The starting design is a 67-residue helical minibinder, modelled against a class II aldolase/adducin family protein from Clostridia. All structures and outcomes here are computed rather than measured, so experiments could tell a different story.

Target sequence: MLEELKKEVLRVSRLAEETGLCHHGGGNFSQIDRESGLVVITPHAESRYNFNAEDMLVVDLDGNIIENRKNFTPSSETPMHLLIYKEREDATAICHTHAHNAAAFACLGVPVKPVIFESMMYGGYCKVVPFEEPGSIELGQSAVEGLKGTYATILGKHGLISIGESIYDAYLKTVYVEDVCDVNIRAASVVGYENLDCLSDEQIVYFRDVLGLKA

Starting design: MKRLPGESDEELLRRILRFLLEAREAARAGRSAKRPFAEYYRGFSDEELLATARRILAQVKERERWQ

A model of the two together, with the target as the first chain:
């Protein structure tokens, strides 16, 4: 079931690996069909190149496995994805990756500053929430908190979460966060992180309006 | 907009609203002042400006929680 969503999730998960946002099957990717309330999600990590579309799992919002044709292990972070979908009805897809520049911010625990306009593609600031144990309910709650008012957040000591209206849109938000993280790091090497000049709060609200961002 | 030392949320909200009112007035007066976004606010009602000011305050407070 949901064969087109399975193909999209697989394609984008491979694209994320090919473009260096994931390594060795790291990360997990999901898309929801809001009409049915069913979620297509990547199984527990193995190489993306070993999976076919039929290997994707289908789960409901309560975590029941609806379809698992190859009897693969569900991603251990499935509960986090499901909680995000319950709390953010505007989210149709979730990308969770361990991209390296975002991981640098995950270890620093400071927000990614909106030093360039590209940051508005995910809402402006990207905050880092405290570390929580992977697979825990607390991790999902922390992810939801970090996503308030935005489309991406960084999980402390862990990785990046992005949400979108399609799995490709969520992937692009991941790319945007990673790009802005890189620019933060490069500019901070010249002036120090505390001295980074960035979009004002007024500009952020203005550009969110112009871009139609409702979060 | 940065909170001034000792400034309450209410005081900051009033300062933000004054910023928006001045932008709207500049746009309605046909002035080419170098005010960011003035033309965008030209047609806003008082209620819409207050709602915008509250959203800007919320953005400020969210940023402060991270720092």
């Amino acid at each position: 079931m949901l064969e087109e969503l399975k193909k999209e999730v697989l394609r984008v998960s491979r694209l994320a690996e090919e473009t260096g946002l994931c390594h060795h099957g790291g990360g997990n990717f999901s898309q929801i069909d809001r009409e049915s309330g069913l979620v297509v999600i990547t199984p527990h990590a193995e190489s993306r190149y070993n999976f076919n579309a039929e290997d994707m799992l289908v789960v409901d919002l309560d975590g029941n496995i609806i379809e698992n044709r190859k009897n693969f292990t569900p991603s251990s972070e499935t509960p986090m994805h499901l909680l995000i979908y319950k709390e953010r009805e505007d989210a149709t897809a979730i990308c969770h990756t361990h991209a390296h520049n975002a991981a640098a911010f995950a270890c620093l625990g400071v927000p990614v500053k909106p030093v360039i306009f590209e940051s508005m593609m995910y809402g402006g600031y990207c905050k880092v929430v405290p570390f929580e144990e992977p697979g825990s309910i607390e991790l999902g709650q922390s992810a939801v908190e970090g996503l308030k008012g935005t489309y991406a957040t960084i999980l402390g000591k862990h990785g990046l979460i992005s949400i979108g209206e399609s799995i490709y849109d969520a992937y692009l938000k991941t790319v945007y966060v990673e790009d802005v993280c890189d620019v933060n790091i490069r500019a901070a090497s010249v002036v120090g992180y505390e001295n980074l000049d960035c979009l004002s709060d007024e500009q952020i609200v203005y550009f969110r309006d112009v871009l139609g961002l409702k979060a | 907009m940065k909170r001034l030392p000792g400034e309450s949320d209410e005081e900051l909200l009033r300062r933000i609203l004054r910023f928006l009112l001045e932008a709207r007035e500049a746009a309605r007066a046909g002035r080419s002042a170098k005010r960011p976004f003035a033309e965008y606010y030209r047609g806003f009602s008082d209620e819409e400006l207050l709602a915008t000011a509250r959203r800007i305050l919320a953005q400020v407070k969210e940023r402060e929680r991270w720092q």

The binder sits mainly on an acidic target helix that includes Asp201 through Asp209. From the binder's third helix, Arg55, Ile56, Gln59 and Val60 line this surface, with Arg55 forming a salt bridge to Asp209 and Arg63 another to Asp201. Further along, binder Glu62 pairs with target Lys127, Arg65 pairs with Glu145, and Trp66 lies against Pro111, Tyr125 and Lys127. Phe37 and Tyr40 on the binder's second helix cover target Tyr206, while Phe19 and the backbone of Met1 meet Glu202. This is the first baseline, the best design so far, against which each variant is judged.

The predicted affinity of R55Y/Q59E/E62D, set against the baseline, comes out far behind. The variant has no reliable placement on the target. It removes the arginine that paired with target Asp209, puts an acid near Asp201 and shortens the partner of Lys127, and these effects cannot be separated.

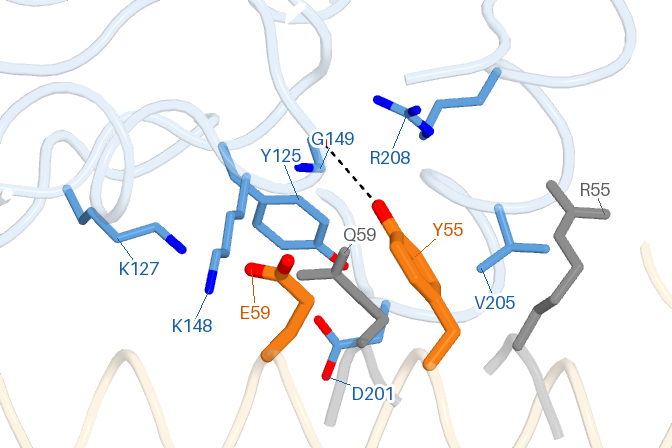
R55Y and Q59E with target Asp201, Val205 and Arg208; close-ups show old side chains in gray, new ones in orange and target residues in blue. In every panel, a dashed line is a polar contact in that particular model; the discussion ignores those that don't recur across predictions.

The model suggests that Y40R/I56L/R63A leaves affinity much lower than before. No dependable binding arrangement emerges. The binder gives up its aromatic partner for target Tyr206 and its salt bridge to Asp201, and reshapes the side chain resting on Val205. Any of these could contribute.

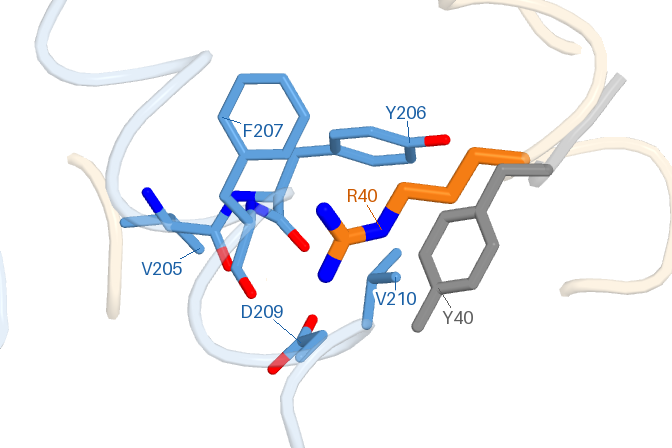
Y40R near target Tyr206 and Asp209, with the variant overlaid on the earlier pose.

Once F37S/R55Y/I56R is in the sequence, affinity is expected to be far lower. The model cannot settle on a complex. Serine offers little to replace Phe37 against target Gln203 and Tyr206, and arginine puts a charge where Ile56 met Val205, so lost hydrophobic cover is a plausible factor.

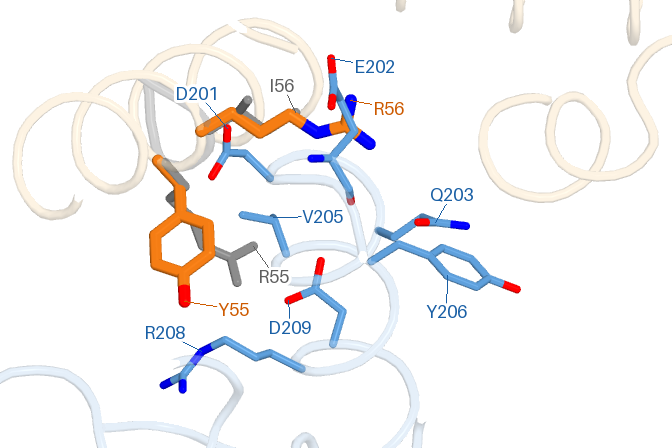
R55Y and I56R near target Glu202, Val205 and Asp209, overlaid on the earlier pose.

As I read the prediction, M1K is a large loss for binding. Even this single substitution leaves the placement uncertain. Met1 hydrogen-bonds to target Asp201 and Glu202 through its backbone, which lysine also has, so the contacts do not explain the result.

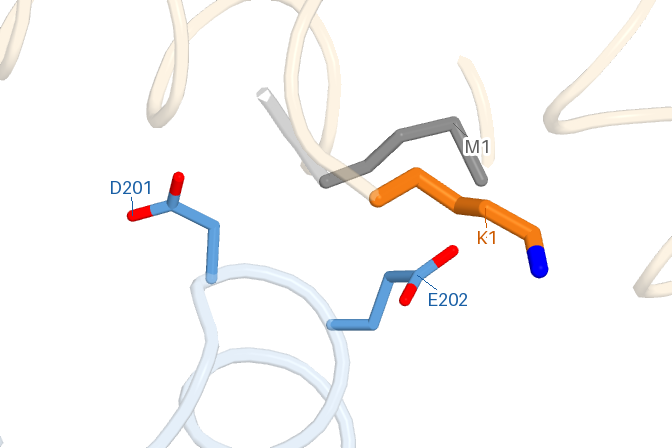
M1K beside target Asp201 and Glu202.

Against the baseline, F19Y/R55Y/Q59I falls well behind in computed affinity. Its position on the target is unresolved. It adds a hydroxyl near target Glu202 and makes Gln59 nonpolar beside Asp201. Like the earlier R55Y variants it also forfeits the Asp209 salt bridge, though that change is never made alone.

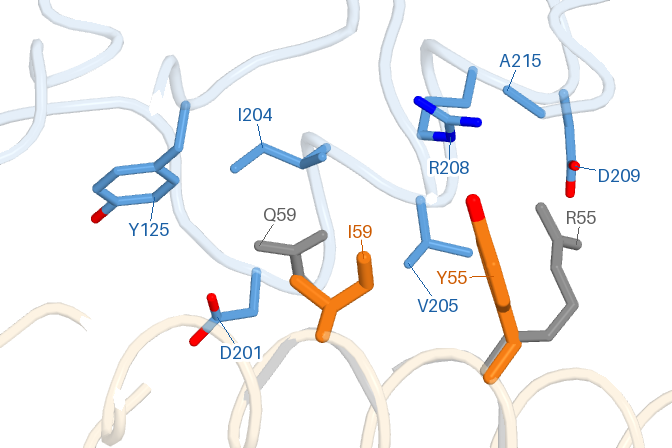
R55Y and Q59I near target Asp201, Val205 and Asp209, overlaid on the earlier pose.

The model puts affinity lower than before with F37L/Y40L/R65S. Both leucines still touch target Tyr206, Leu37 also reaches Glu202, and a hydrogen bond to Glu202 from binder Tyr41 appears as the one from Met1 goes. Ser65 loses the Glu145 salt bridge. That loss or the missing aromatic rings may account for the decline.

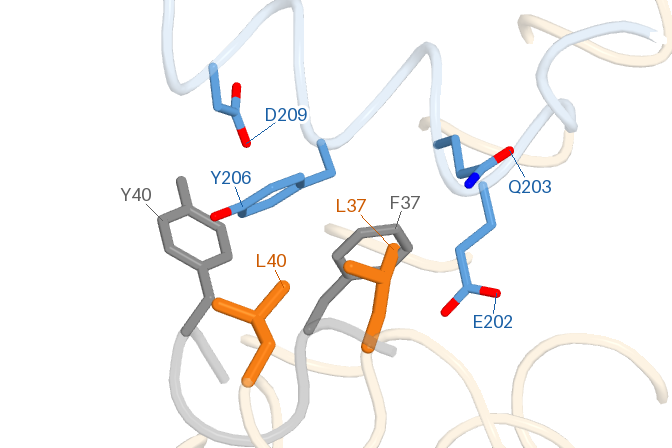
F37L and Y40L with target Glu202, Gln203 and Tyr206.

With F19A/E62L/R63H in place, expected affinity drops steeply. There is no trustworthy complex to inspect. Leucine cannot pair with target Lys127, the shorter and mostly neutral histidine is a doubtful replacement for arginine at Asp201, and alanine removes the ring beside Glu202.

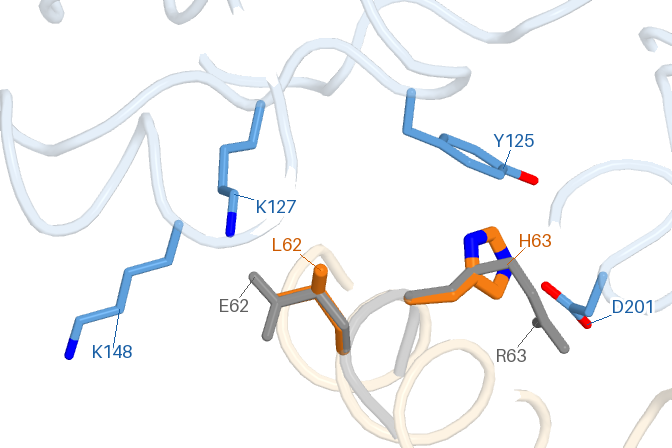
R63H and E62L near target Tyr125, Lys127 and Asp201, overlaid on the earlier pose.

I read F37R/Q59I/E62Q as a major predicted setback for binding. The model again finds no convincing fit. A charged residue replaces the ring against target Tyr206, Gln59 loses its amide, and the partner of Lys127 is neutralized, with no way to apportion the damage.

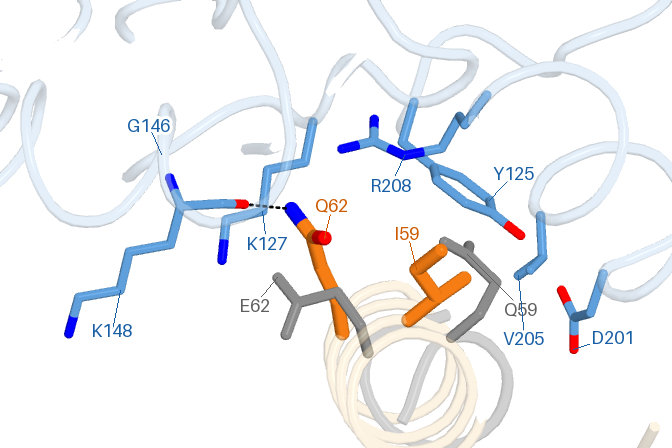
Q59I and E62Q with target Lys127, Asp201 and Val205.

The modelled affinity of L17V/F37M/A51E comes out ahead of the baseline. Met37 keeps the contacts with target Gln203 and Tyr206 and adds Glu202. Binder Tyr41 now touches and hydrogen-bonds to Glu202, while Met1 loses its bond there. Flexible methionine may suit this spot, but Leu37 made the same contacts, and positions 17 and 51 could matter despite having no steady target contact. All three substitutions enter the baseline.

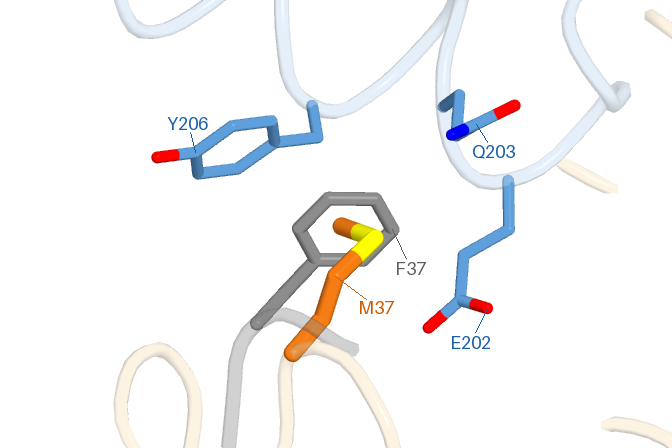
F37M with target Glu202, Gln203 and Tyr206.

The model suggests that Q59E alone leaves affinity far lower. Glu59 stays against target Asp201 and Ile204 and gains a hydrogen bond to Tyr125, which also picks up contacts from binder Arg63 and Trp66. The likely cost is a negative charge next to Asp201, which the added contacts apparently cannot offset.

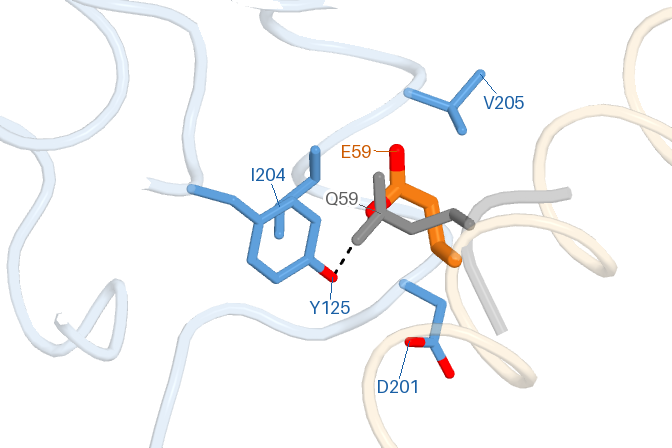
Q59E with target Tyr125, Asp201 and Ile204.

Once Y40P/R63E/W66L is introduced, predicted affinity is much lower. The binder has no well-defined seat. Proline may disturb the second helix and cannot make the hydrogen bond that Tyr40 now forms with target Asp209. Glu63 reverses the charge facing Asp201, and Leu66 offers Lys127 less surface than tryptophan.

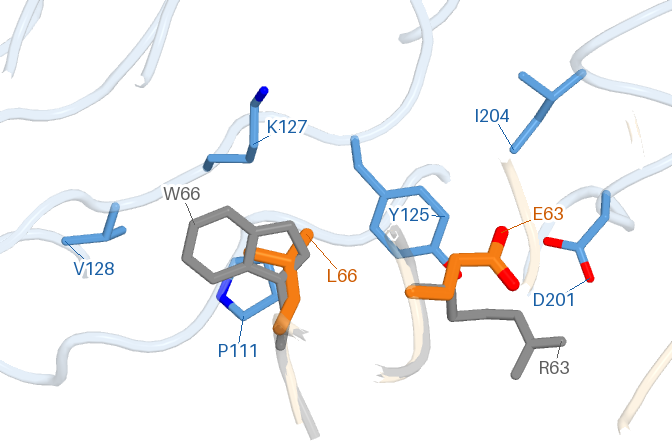
W66L and R63E near target Tyr125, Lys127 and Asp201, overlaid on the earlier pose.

The way I see the model's result, Y40I is a heavy loss for binding. Ile40 still touches target Tyr206 but loses the hydrogen bond to Asp209. This isolated change suggests that hydrophobic contact alone is insufficient here, and that tyrosine's reach and flat ring matter.

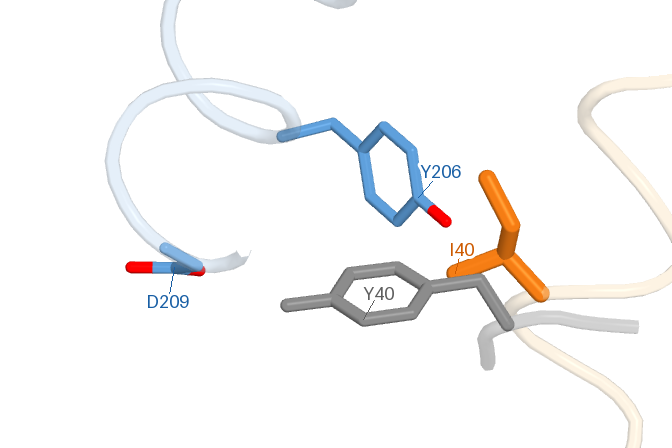
Y40I with target Tyr206 and Asp209.

Set against the baseline, R35D comes out ahead in predicted affinity. Neither residue at this binder loop position steadily touches the target, so the effect is presumably indirect. Tyr40 trades its hydrogen bond for close contact with target Asp209 and Val210. At Glu202, Met1 regains its backbone bond, while the Met37 contact and the Tyr41 hydrogen bond disappear. The second helix may be seated differently, though the contacts leave the cause open. R35D joins the baseline.

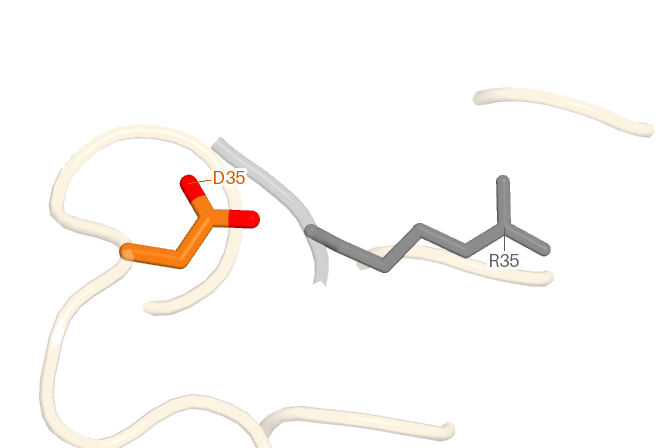
R35D, with the old binder overlaid on the new pose and no target residue near enough to draw.

The model gives P36N/E62D/Q67T higher affinity than before. Asn36, like the proline, only grazes target Tyr206. Asp62 preserves the Lys127 salt bridge, and Thr67 makes a new contact with Pro111. Binder Gln59 gains a hydrogen bond to Asp201 and contact with Val205, and Trp66 reaches Val129. A closer fit along the third helix may be responsible, but no single substitution can take the credit. All three are carried forward.

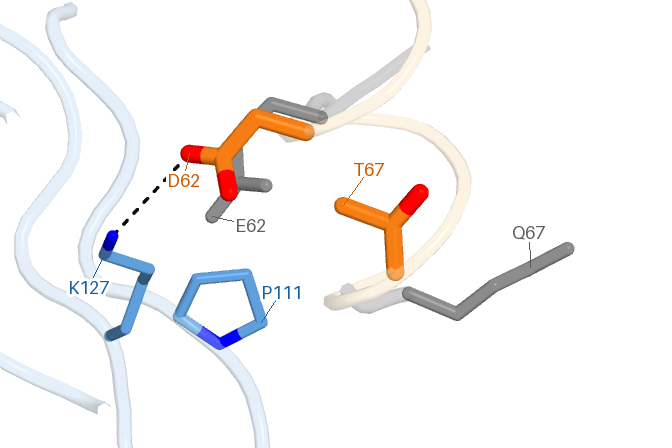
E62D and Q67T with target Pro111 and Lys127.

After Y40R/R55S/I56V, affinity is expected to be far lower. The predicted placement becomes unreliable. The variant removes the ring spanning target Tyr206, Asp209 and Val210, drops the Arg55 salt bridge, and shortens the side chain against Val205, which probably undermines both contacting helices.

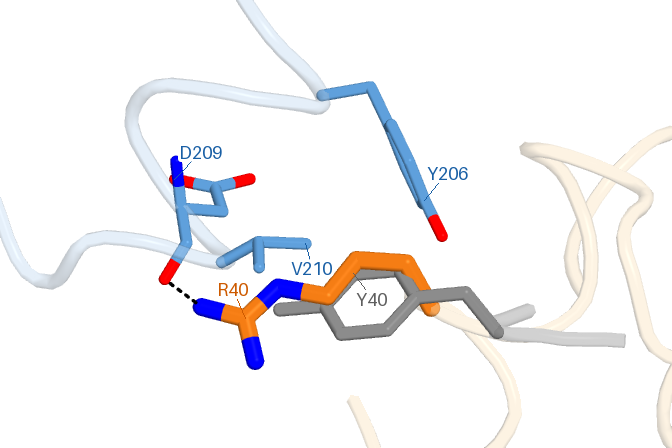
Y40R with target Tyr206, Asp209 and Val210.

I take Q59E, repeated on this baseline, to be a large predicted loss. Gln59 here hydrogen-bonds to both target Asp201 and Arg208. Glu59 forms a salt bridge with Arg208, but sits close to the like charge of Asp201 and loses Ile204 and Val205, while binder Arg63 loses some contact with Asp201. An amide can both donate and accept hydrogen bonds, which probably suits a site between an acid and a base.

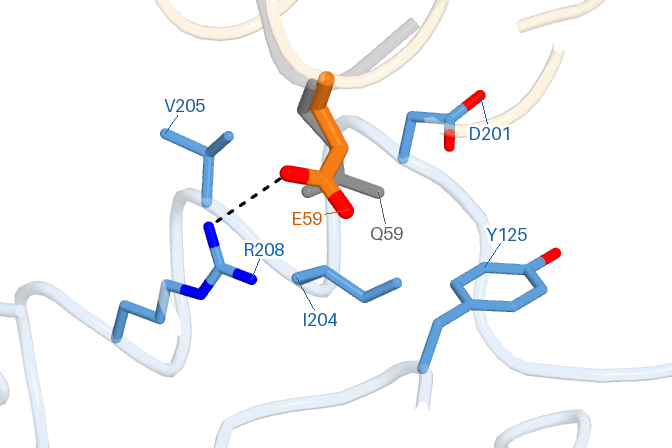
Q59E with target Asp201, Ile204, Val205 and Arg208.

The computed affinity of I56A/Q59W/V60W comes out far behind the baseline. Trp59 touches target Tyr125, Asp201, Ile204 and Arg208 but lacks the glutamine's hydrogen bonds. Trp60 stays on Asp201, and Ala56 keeps Val205 but loses Glu202. Although binder Tyr40 regains its bond to Asp209, Met37, Arg55 and Arg63 all lose contacts, suggesting that the bulky rings upset the fit.

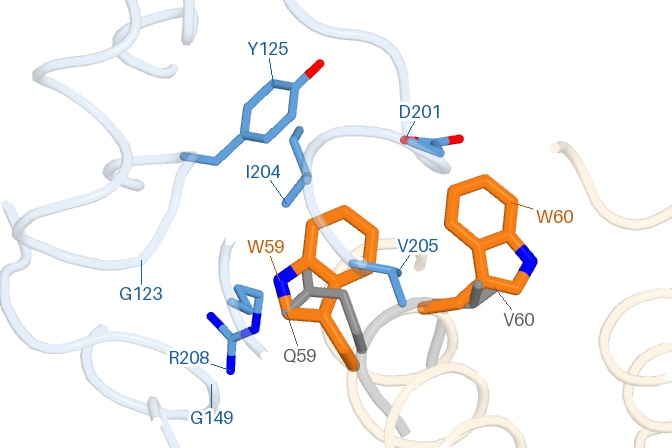
Q59W and V60W near target Tyr125, Asp201 and Arg208, with the old binder overlaid on the new pose.

The best design overall is L17V/R35D/P36N/F37M/A51E/E62D/Q67T. It has a confidently modelled interface and is predicted to bind far better than the start.

Final design: MKRLPGESDEELLRRIVRFLLEAREAARAGRSAKDNMAEYYRGFSDEELLETARRILAQVKDRERWT

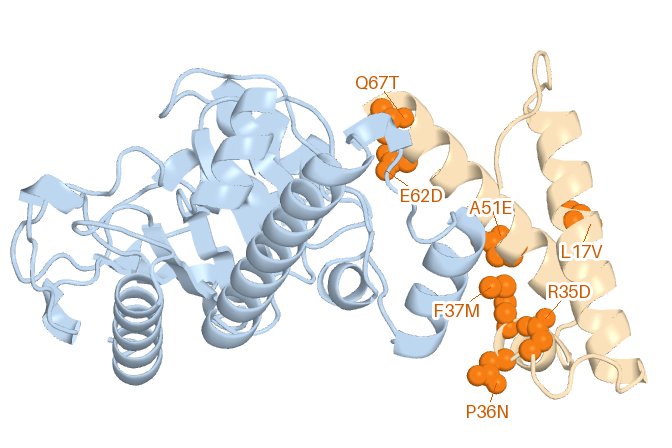
The final complex, with the target in pale blue, the binder in pale orange and side chains that differ from the start as orange spheres.

For this target, the predictions favor hydrophobic cover of the helix from Asp201 to Val210, edged with matching charges. The clearest preferences are binder Tyr40 across target Tyr206, Asp209 and Val210, and neutral, polar Gln59 between Asp201 and Arg208. Met1 is also best kept, for reasons that remain unclear, and Asp35 is favored without touching the target.

Other preferences rest on combined substitutions and are less certain. They include hydrophobic side chains at binder positions 19, 37, 56 and 60, arginines at 55, 63 and 65 facing target Asp209, Asp201 and Glu145, and an acid at 62 facing Lys127. Trp66 and Thr67 extend the interface to target Val129 and Pro111. The predictions argue against putting an acid beside Asp201, replacing the ring at 40, stripping out salt bridges, or crowding positions 59 and 60 with large aromatics, even where the change brings new contacts.